Mutational analysis of an antibody Fv designed against a carrier domain-containing protein

The target is a carrier domain-containing protein, possibly a single domain of it: MPENAELRKVADFLATQPAAAEVTYDDLTRAKTREELGISSLNMILILVNYLKEHTGGTVALKPEWVSRLNDVEGILSVFREIDRESRTAASA

The starting Fv, with its heavy chain (HC) and light chain (LC) each numbered sequentially, is: VH: EVQLVESGGGLVQPGGSLRLSCAASGFTFTYSFMHWVRQAPGKGLEWVARILVGVGSTRYADSVKGRFTISADTSKNTAYLQMNSLRAEDTAVYYCARVPYNLEGGSWGFDYWGQGTLVTVSS VL: DIQMTQSPSSLSASVGDRVTITCRASQDVNDYGQDFLAWYQQKPGKAPKLLIYWGSTLASGVPSRFSGSGSGTDFTLTISSLQPEDFATYYCQQKFDGISTFGQGTKVEIK

Folding the sequences together gives this model.
Amino acid sequence: MPENAELRKVADFLATQPAAAEVTYDDLTRAKTREELGISSLNMILILVNYLKEHTGGTVALKPEWVSRLNDVEGILSVFREIDRESRTAASA
Amino acid sequence: EVQLVESGGGLVQPGGSLRLSCAASGFTFTYSFMHWVRQAPGKGLEWVARILVGVGSTRYADSVKGRFTISADTSKNTAYLQMNSLRAEDTAVYYCARVPYNLEGGSWGFDYWGQGTLVTVSS
Amino acid sequence: DIQMTQSPSSLSASVGDRVTITCRASQDVNDYGQDFLAWYQQKPGKAPKLLIYWGSTLASGVPSRFSGSGSGTDFTLTISSLQPEDFATYYCQQKFDGISTFGQGTKVEIK
């Protein structure tokens, strides 16, 4: 099966996070919920904050509506996608 | 209290099969990572396999790929290691170990281990 | 394939000595600076016990004479003042992509 590039990017980032370092790409392809990955809601928020710092240099602020989308894998992907999109927009400005 | 209890070890001939069990209690088994680690007599530790219980995704050491299968049954809070095509070099004490759900202060590393179960592969 | 090499294979030391064990990974698996290395103590006939994770974080209940340091490919376990109960074999472990690798072990004998 060819890898999903978006999932691979998220898996690579999670591998750098203490709270998610056990999680693999294969785990992400199979899981539906954040809990199935062994990641608590608090730790997922901290992971998201770290993603913002690392990938936007702090130019993109945490949005409250992202937090409610972190309960499942599709939501997590959608939030990372939005952050990436906003990061490209900020860099162009 | 976290407990892991292995069972199912014994004497088996080369080419044979054996299934090990790891009964778990005292923690959230469904969201845990479960591992098998073995130790041949007088030798060091060798990681064998792991499973993310909630989704069933697995990883195996190259030395056991195609011969061993890790699985879990959440209704029994038990992980299993099915060992087929056994060889003399598979002789070892087999430990199960966990990586916990909920990462407060210790989510990385094998923080609890069972006592082990001995598998002897000999004619 | 990541290989973990421990040094020395064995050592003898007196109570009160400072003991240092090293572990070298064949490659650096984490470009973001997090060190996914653990240290375990194993006494004869017993299961291993986690001492240190993430290279330097002391596990709960482990005496403060144990410490871990290092990063990248080179890691060190130090026992600042060896005690009689520290007679054991010590293993390092690295994990990457769901695969774990242990070092071959270092046996510490008390004179």
């Amino acid at each position: 099966m060819p890898e999903n590039a978006e999932l691979r990017k998220v898996a690579d980032f999670l591998a750098t996070q203490p709270a998610a370092a056990e999680v693999t790409y294969d785990d992400l392809t199979r899981a539906k919920t954040r809990e199935e990955l062994g990641i608590s809601s608090l730790n997922m928020i901290l992971i998201l904050v770290n993603y913002l710092k690392e990938h936007t240099g702090g130019t993109v602020a945490l949005k409250p509506e992202w937090v409610s989308r972190l309960n499942d894998v599709e939501g997590i992907l959608s939030v990372f996608r939005e952050i990436d999109r906003e990061s490209r927009t900020a860099a162009s400005a | 209290e976290v407990q892991l209890v292995e069972s199912g070890g014994g004497l088996v001939q080369p080419g044979g099969s054996l299934r090990l069990s790891c009964a778990a209690s005292g923690f959230t088994f469904t969201y845990s990572f479960m591992h098998w680690v073995r130790q041949a007599p007088g030798k060091g530790l060798e990681w064998v396999a792991r499973i993310l219980v909630g989704v069933g995704s697995t990883r195996y050491a190259d030395s056991v790929k195609g011969r061993f299968t890790i699985s879990a049954d959440t209704s029994k809070n038990t992980a299993y290691l099915q060992m087929n095509s056994l060889r003399a070099e598979d002789t070892a004490v087999y430990y199960c170990a966990r990586v916990p759900y909920n990462l407060e202060g210790g989510s990385w590393g094998f923080d609890y281990w069972g006592q082990g179960t001995l598998v002897t592969v000999s004619s | 394939d990541i290989q973990m090499t421990q040094s020395p294979s064995s050592l003898s030391a007196s109570v009160g000595d400072r003991v240092t064990i090293t572990c070298r990974a064949s490659q650096d698996v984490n470009d973001y600076g997090q060190d996914f290395l653990a240290w375990y103590q194993q006494k004869p006939g017993k299961a291993p016990k986690l001492l240190i994770y993430w290279g330097s974080t002391l596990a709960s209940g482990v005496p403060s004479r144990f410490s871990g340091s290092g990063s990248g490919t080179d890691f060190t376990l130090t026992i600042s003042s060896l005690q009689p109960e520290d007679f054991a074999t010590y293993y390092c472990q690295q994990k990457f992509d769901g695969i774990s690798t242990f070092g071959q072990g270092t046996k510490v004998e008390i004179k």

All structures and binding outcomes described here are computational predictions, not measurements.

Variant 1 makes HC S57->L, HC Y101->D and LC D97->I in the starting Fv, which serves as the template, or best design so far. Predicted binding is greatly reduced. In the template, HC S57 lies against target D26 and hydrogen-bonds to target D27, HC Y101 contacts target G38 and I39, and LC D97 only grazes target T24. The variant cannot be placed reliably on the target, but leucine lacks the hydroxyl that suits an acidic partner, and aspartate replaces a packing ring with a negative charge.

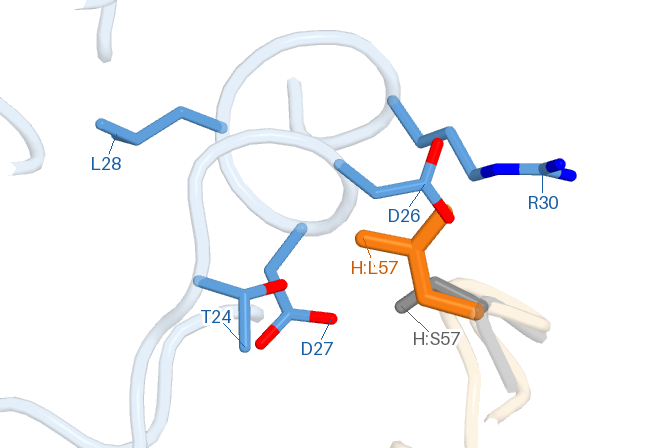
HC S57->L overlaid on the template pose near target D26, D27 and R30, with the old side chain in gray, the new one in orange and target residues in blue. Dashes in these pictures mark polar contacts in a single prediction; some don't hold up in repeat predictions, and the text doesn't count them.

Variant 2 combines HC F33->V, HC V99->D and LC F36->M and is predicted to be severely damaging. HC F33 and V99 originally pack against target E22, while LC F36 covers target A15, T16 and A21. The new binding mode is uncertain, although an aspartate beside target E22 would probably repel it, and two aromatic surfaces are also removed.

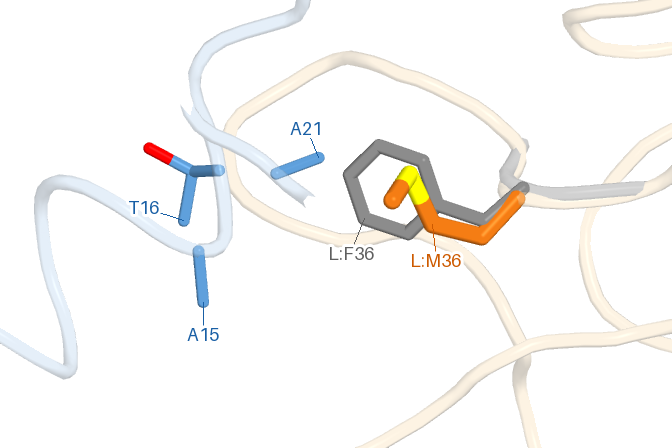
LC F36->M overlaid on the template pose, with target A15, T16 and A21.

In variant 3, with HC L52->D and HC L103->W, predicted binding is reduced. HC L52 rests on target D27 and L37, whereas the aspartate sits close to the like charge of D27, a probable source of repulsion. HC W103 gains contact with target E35 and HC Y101 bonds to the target E36 backbone, but HC Y31 and R59 lose their contacts with target E35 and T24, respectively.

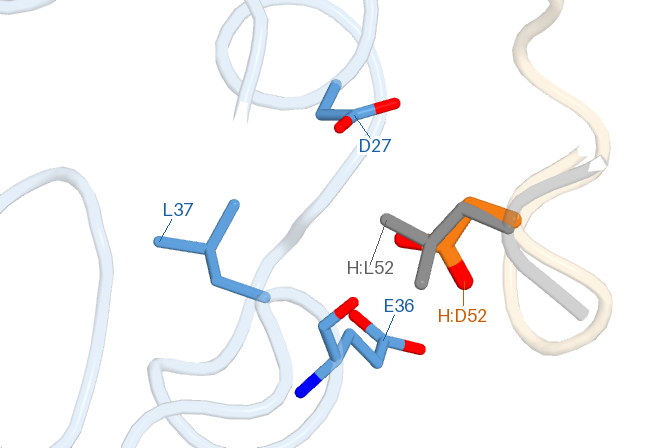
HC L52->D with target D27, E36 and L37.

Variant 4 carries HC F33->K and LC Y32->Q, and predicted binding is sharply reduced. No dependable complex is obtained. LC Y32 has no stable contact in this template, so suspicion falls on the loss of the HC F33 ring from target E22, for which a complementary charge appears to be no substitute.

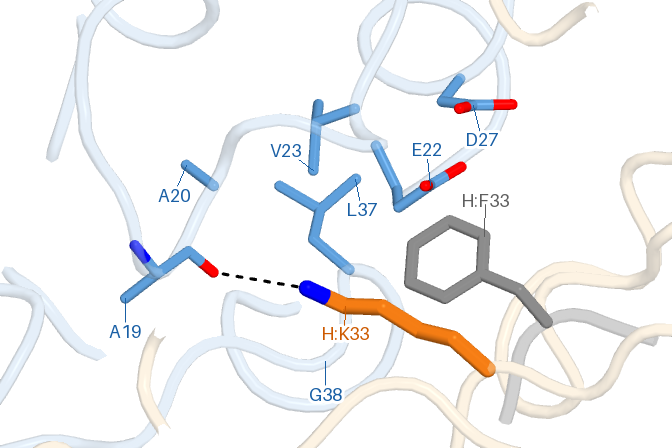
HC F33->K with target E22, V23, D27 and L37.

The mutations of variant 5, HC F33->I and HC S107->T, are predicted to be highly damaging. HC S107 only brushes target P18 and A19, making the change beside target E22 the likelier cause. The pose is unresolved, but branched isoleucine may be unable to reproduce the packing of a flat ring.

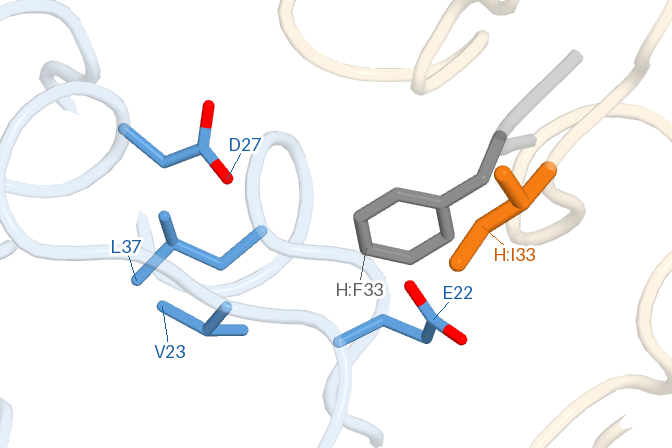
HC F33->I with target E22, V23, D27 and L37.

Variant 6 introduces HC G56->Y, HC V99->N and HC L103->M, which greatly reduce predicted binding. Of the original residues, only HC V99 is firmly engaged, against target E22, while HC G56 skims target R30. Added polarity at the former or bulk at the latter could be responsible, but there is no reliable pose to distinguish them.

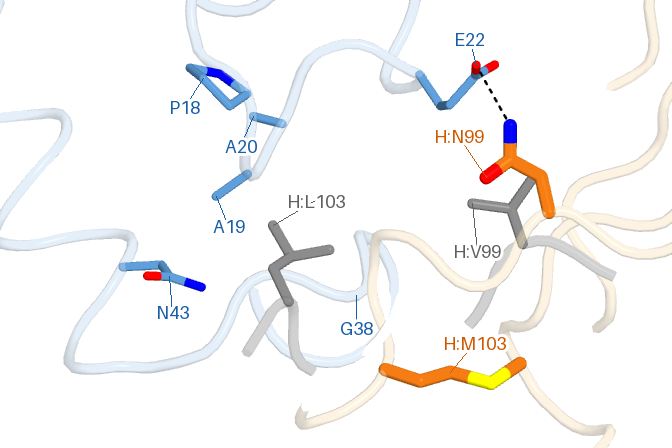
HC V99->N and HC L103->M with target P18, E22, G38 and N43.

With HC S57->Y, HC Y101->F and LC Y32->R, variant 7 has strongly reduced predicted binding. Its orientation on the target is uncertain. Tyrosine may be too large for the place where HC S57 bonds to target D27, although loss of the HC Y101 hydroxyl near target G38 and I39, or the new LC charge, may also contribute.

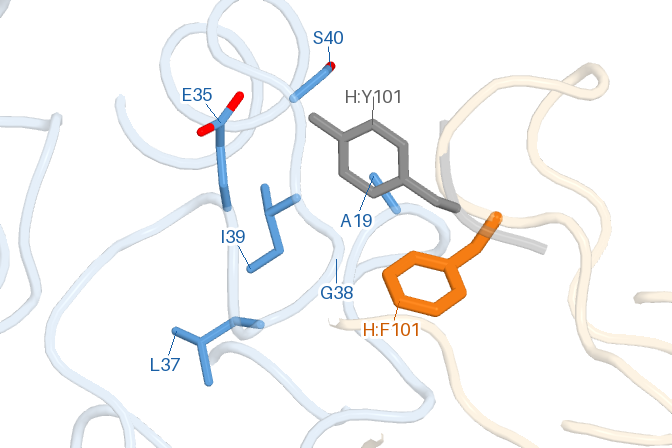
HC Y101->F overlaid on the template pose, with target L37, G38 and I39.

Variant 8, comprising HC F33->K, HC S57->L and HC L103->Q, is predicted to be severely damaging. It removes both the ring against target E22 and the hydroxyl bonded to target D27, repeating suspect mutations from variants 4 and 1. No replacement contacts can be assigned with confidence.

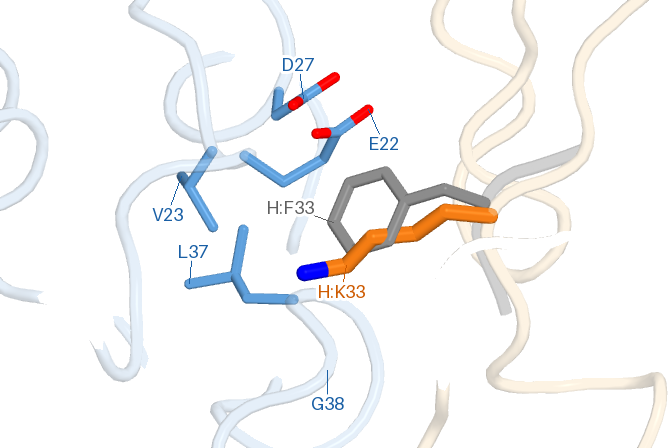
HC F33->K overlaid on the template pose, with target E22, D27 and L37.

Variant 9 carries HC R50->A and LC N30->L, and predicted binding is essentially unchanged, so the template is retained. Alanine gives up the salt bridge from HC R50 to target D27 and its hydrogen bond to the target E22 backbone. HC R59 leaves target T24 and takes over both interactions, suggesting that either arginine can serve this acidic patch. LC position 30 makes no stable contact before or after.

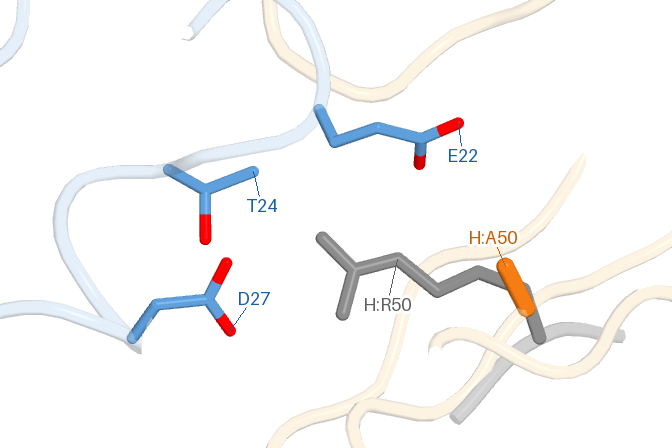
HC R50->A with target E22, T24 and D27.

In variant 10, HC F33->D and HC L103->F greatly reduce predicted binding. The complex is poorly defined, but HC L103 has no stable contact to lose, and exchanging the ring beside target E22 for a carboxylate plausibly replaces packing with repulsion.

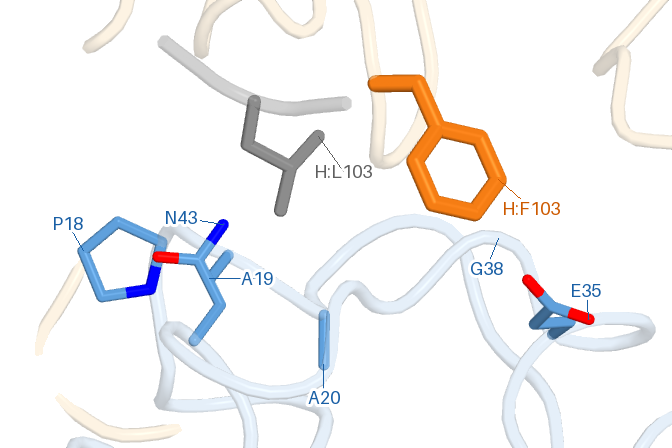
HC L103->F overlaid on the template pose, with target P18, A19, G38 and N43.

Variant 11 combines HC G56->H, HC L103->I and HC S107->R and is predicted to be damaging. HC H56 grazes target R30 as glycine does, HC I103 lightly touches target S40 and N43, and HC R107 loses serine's marginal contact with target P18 and A19. Elsewhere, hydrogen bonds to target E22 and D12 appear, while packing on target T24 and A15 is lost. These mixed changes do not clearly explain the result.

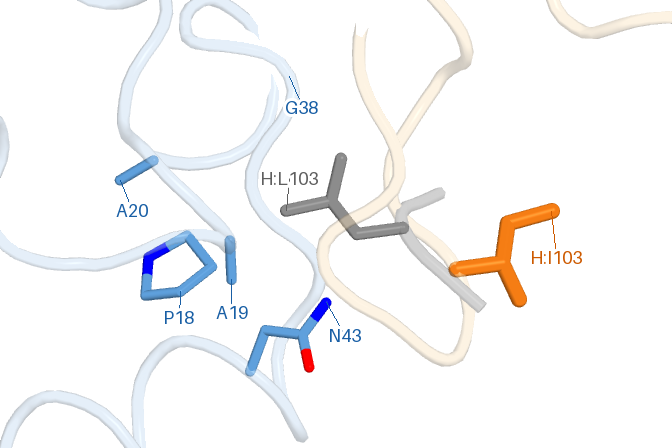
HC L103->I with target P18, A19, G38 and N43.

For variant 12, with HC F33->L, HC G54->N and HC L103->I, predicted binding is sharply reduced. No trustworthy pose emerges. As with valine and isoleucine, an aliphatic side chain seems insufficient against target E22, though the asparagine replacing glycine near target E36 may share the blame.

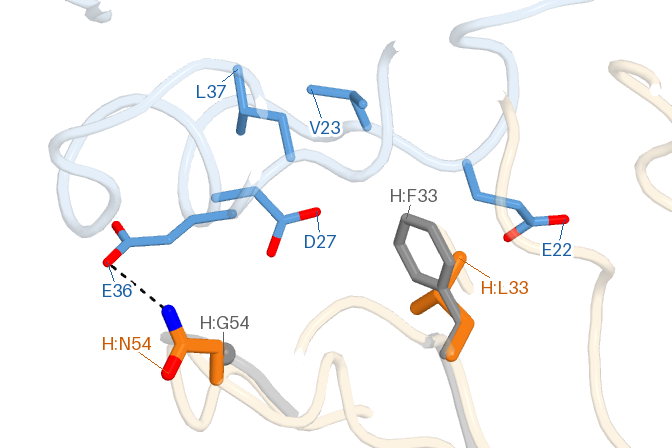
HC F33->L and HC G54->N with target E22, E36 and L37.

Variant 13 carries HC F33->Y and LC D31->R, and predicted binding is improved. HC Y33 keeps the ring against target E22 and adds a hydrogen bond to the target L37 backbone. LC R31 reaches target T16, whereas aspartate makes no stable contact, and its charge may better suit this acidic target. LC F36 also shifts from target A15 to P18, with LC F96 taking up A15. Either mutation could account for the gain, and this variant becomes the template.

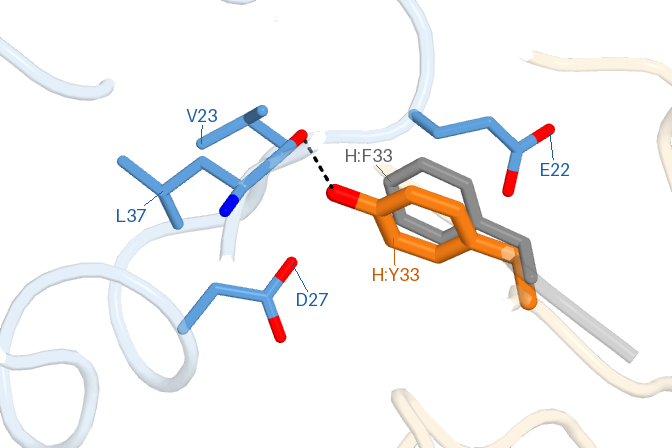
HC F33->Y with target E22, V23, D27 and L37.

Variant 14 introduces LC F36->M and LC K95->Y, a pair predicted to be highly damaging. Methionine retains contact with target A21 but loses P18. Tyrosine still lies against target E22 but cannot form the salt bridge made by LC K95, which probably leaves the closely surrounded carboxylate poorly compensated.

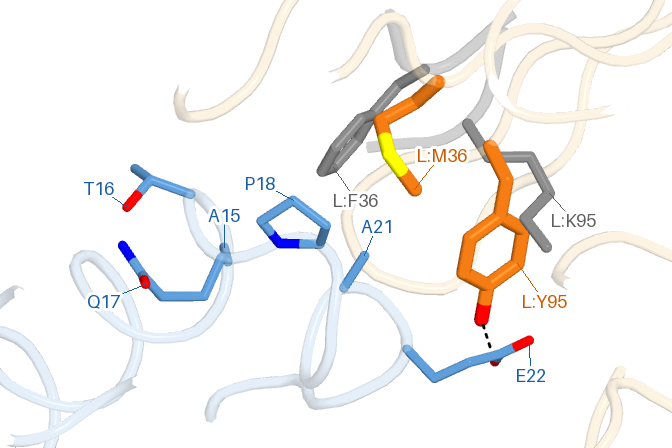
LC F36->M and LC K95->Y with target P18, A21 and E22.

Variant 15, comprising LC Y32->G, LC Q34->Y and LC W54->F, is predicted to be advantageous. LC Y34 and F54 both keep their predecessors' contact with target P18, and aromatic rings generally pack well on proline. However, LC Y32 in the current template contacts target F13, T16, Q17 and N50 and bonds to target E54, whereas glycine only brushes T16. The contacts therefore do not readily explain the gain. All three mutations enter the template.

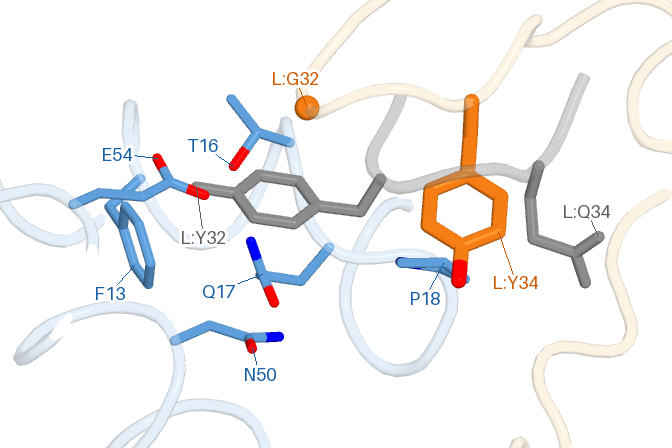
LC Y32->G and LC Q34->Y with target F13, T16, P18 and E54.

In variant 16, HC L52->N accompanies the reversions HC Y33->F and LC Y34->Q. The set is predicted to be tolerated, and the template stays as it is. The reversions remove the bond to the target L37 backbone and loosen contact with target P18. HC N52, however, hydrogen-bonds to target D27 and the E36 backbone, which may offset those losses. Unlike the aspartate of variant 3, a neutral amide can donate hydrogen bonds here without repulsion.

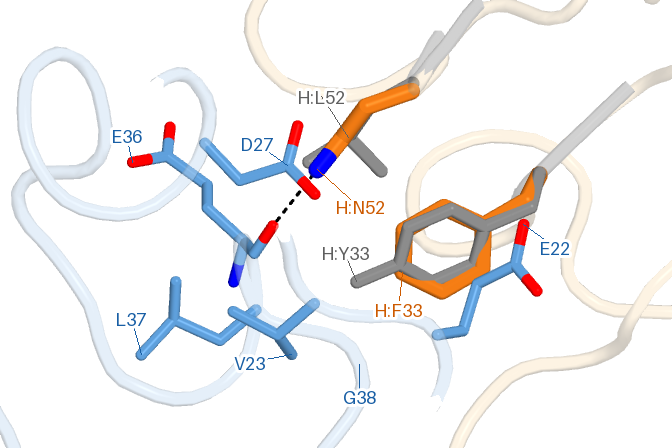
HC Y33->F and HC L52->N with target E22, D27, E36 and L37.

With HC G54->A, HC P100->G and LC F36->Y, variant 17 has improved predicted binding. The methyl group of HC A54 meets target E36, where glycine has no stable contact. LC Y36 stays against target A21 and exchanges packing on P18 for a hydrogen bond to the target T16 backbone. HC position 100 makes no steady contact in either form, so any effect is probably indirect. The contributions cannot be separated, and all three mutations are carried forward.

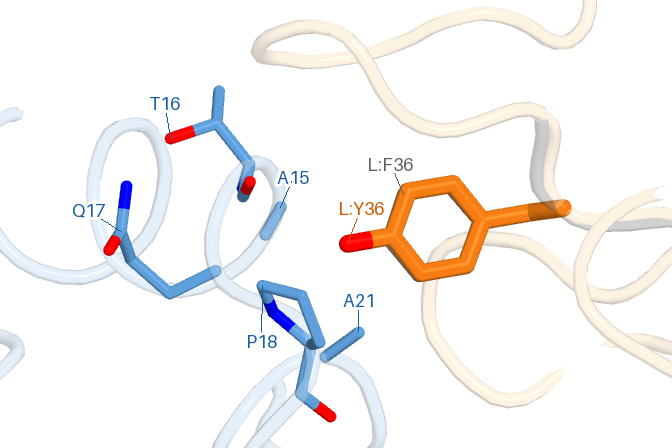
LC F36->Y with target T16, P18 and A21.

Variant 18 combines HC R50->N, HC V55->W and LC K95->Y, and predicted binding is greatly reduced. The mutations remove the cations paired with target D27 and E22 and put a bulky indole where valine fits against target R30, A31 and E36. The resulting pose is unreliable. Since variant 9 tolerates losing HC R50 and variant 14 shares LC K95->Y, the missing lysine is a likely cause, possibly compounded by crowding.

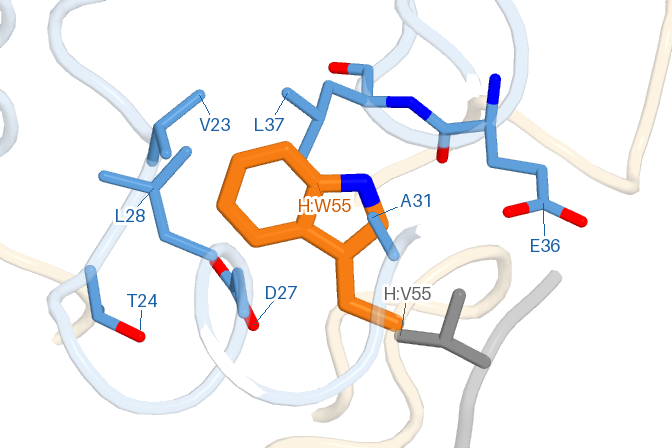
HC V55->W overlaid on the template pose, with target D27, A31 and E36.

The best design overall is variant 17, which has a confidently modelled interface and greatly improved predicted binding relative to the starting Fv. It carries HC F33->Y, G54->A and P100->G, together with LC D31->R, Y32->G, Q34->Y, F36->Y and W54->F.

Its sequence is: VH: EVQLVESGGGLVQPGGSLRLSCAASGFTFTYSYMHWVRQAPGKGLEWVARILVAVGSTRYADSVKGRFTISADTSKNTAYLQMNSLRAEDTAVYYCARVGYNLEGGSWGFDYWGQGTLVTVSS VL: DIQMTQSPSSLSASVGDRVTITCRASQDVNRGGYDYLAWYQQKPGKAPKLLIYFGSTLASGVPSRFSGSGSGTDFTLTISSLQPEDFATYYCQQKFDGISTFGQGTKVEIK

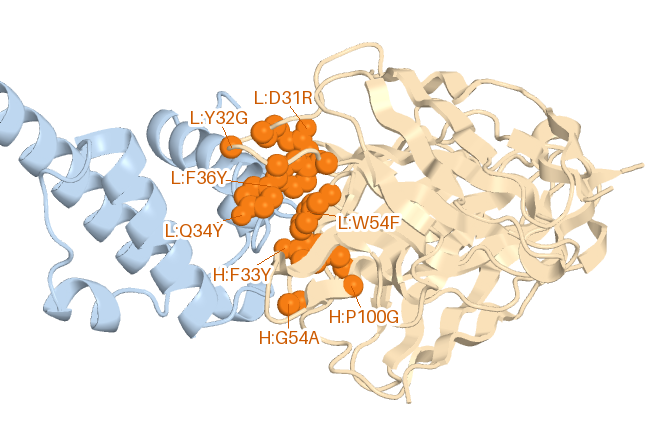
The final complex, with the target in pale blue, the Fv in pale orange and side chains that differ from the start as orange spheres.

The predictions favor a binder organized around target E22 and D27, although each positional preference is inferred from combined mutations. Target E22 is best met by an aromatic ring at HC 33, packing from HC V99, a hydrogen bond from HC H35 and the charge of LC K95. Target D27 is served by the small hydroxyl side chain of HC S57, an arginine at HC 50 or 59, and an uncharged leucine or asparagine at HC 52. On one flank, HC Y31 and the compact HC A54 and V55 cover target E36 and its neighbors. On the other, LC R31 and rings at LC 34, 36 and 54 cover target T16, P18 and A21. Tyrosine appears especially suitable at HC 33 and LC 36, where it preserves a ring and adds a bond to the target backbone. The predictions disfavor carboxylates beside target E22 or D27, nonaromatic residues at HC 33, bulky residues at HC 57 and loss of the LC K95 salt bridge.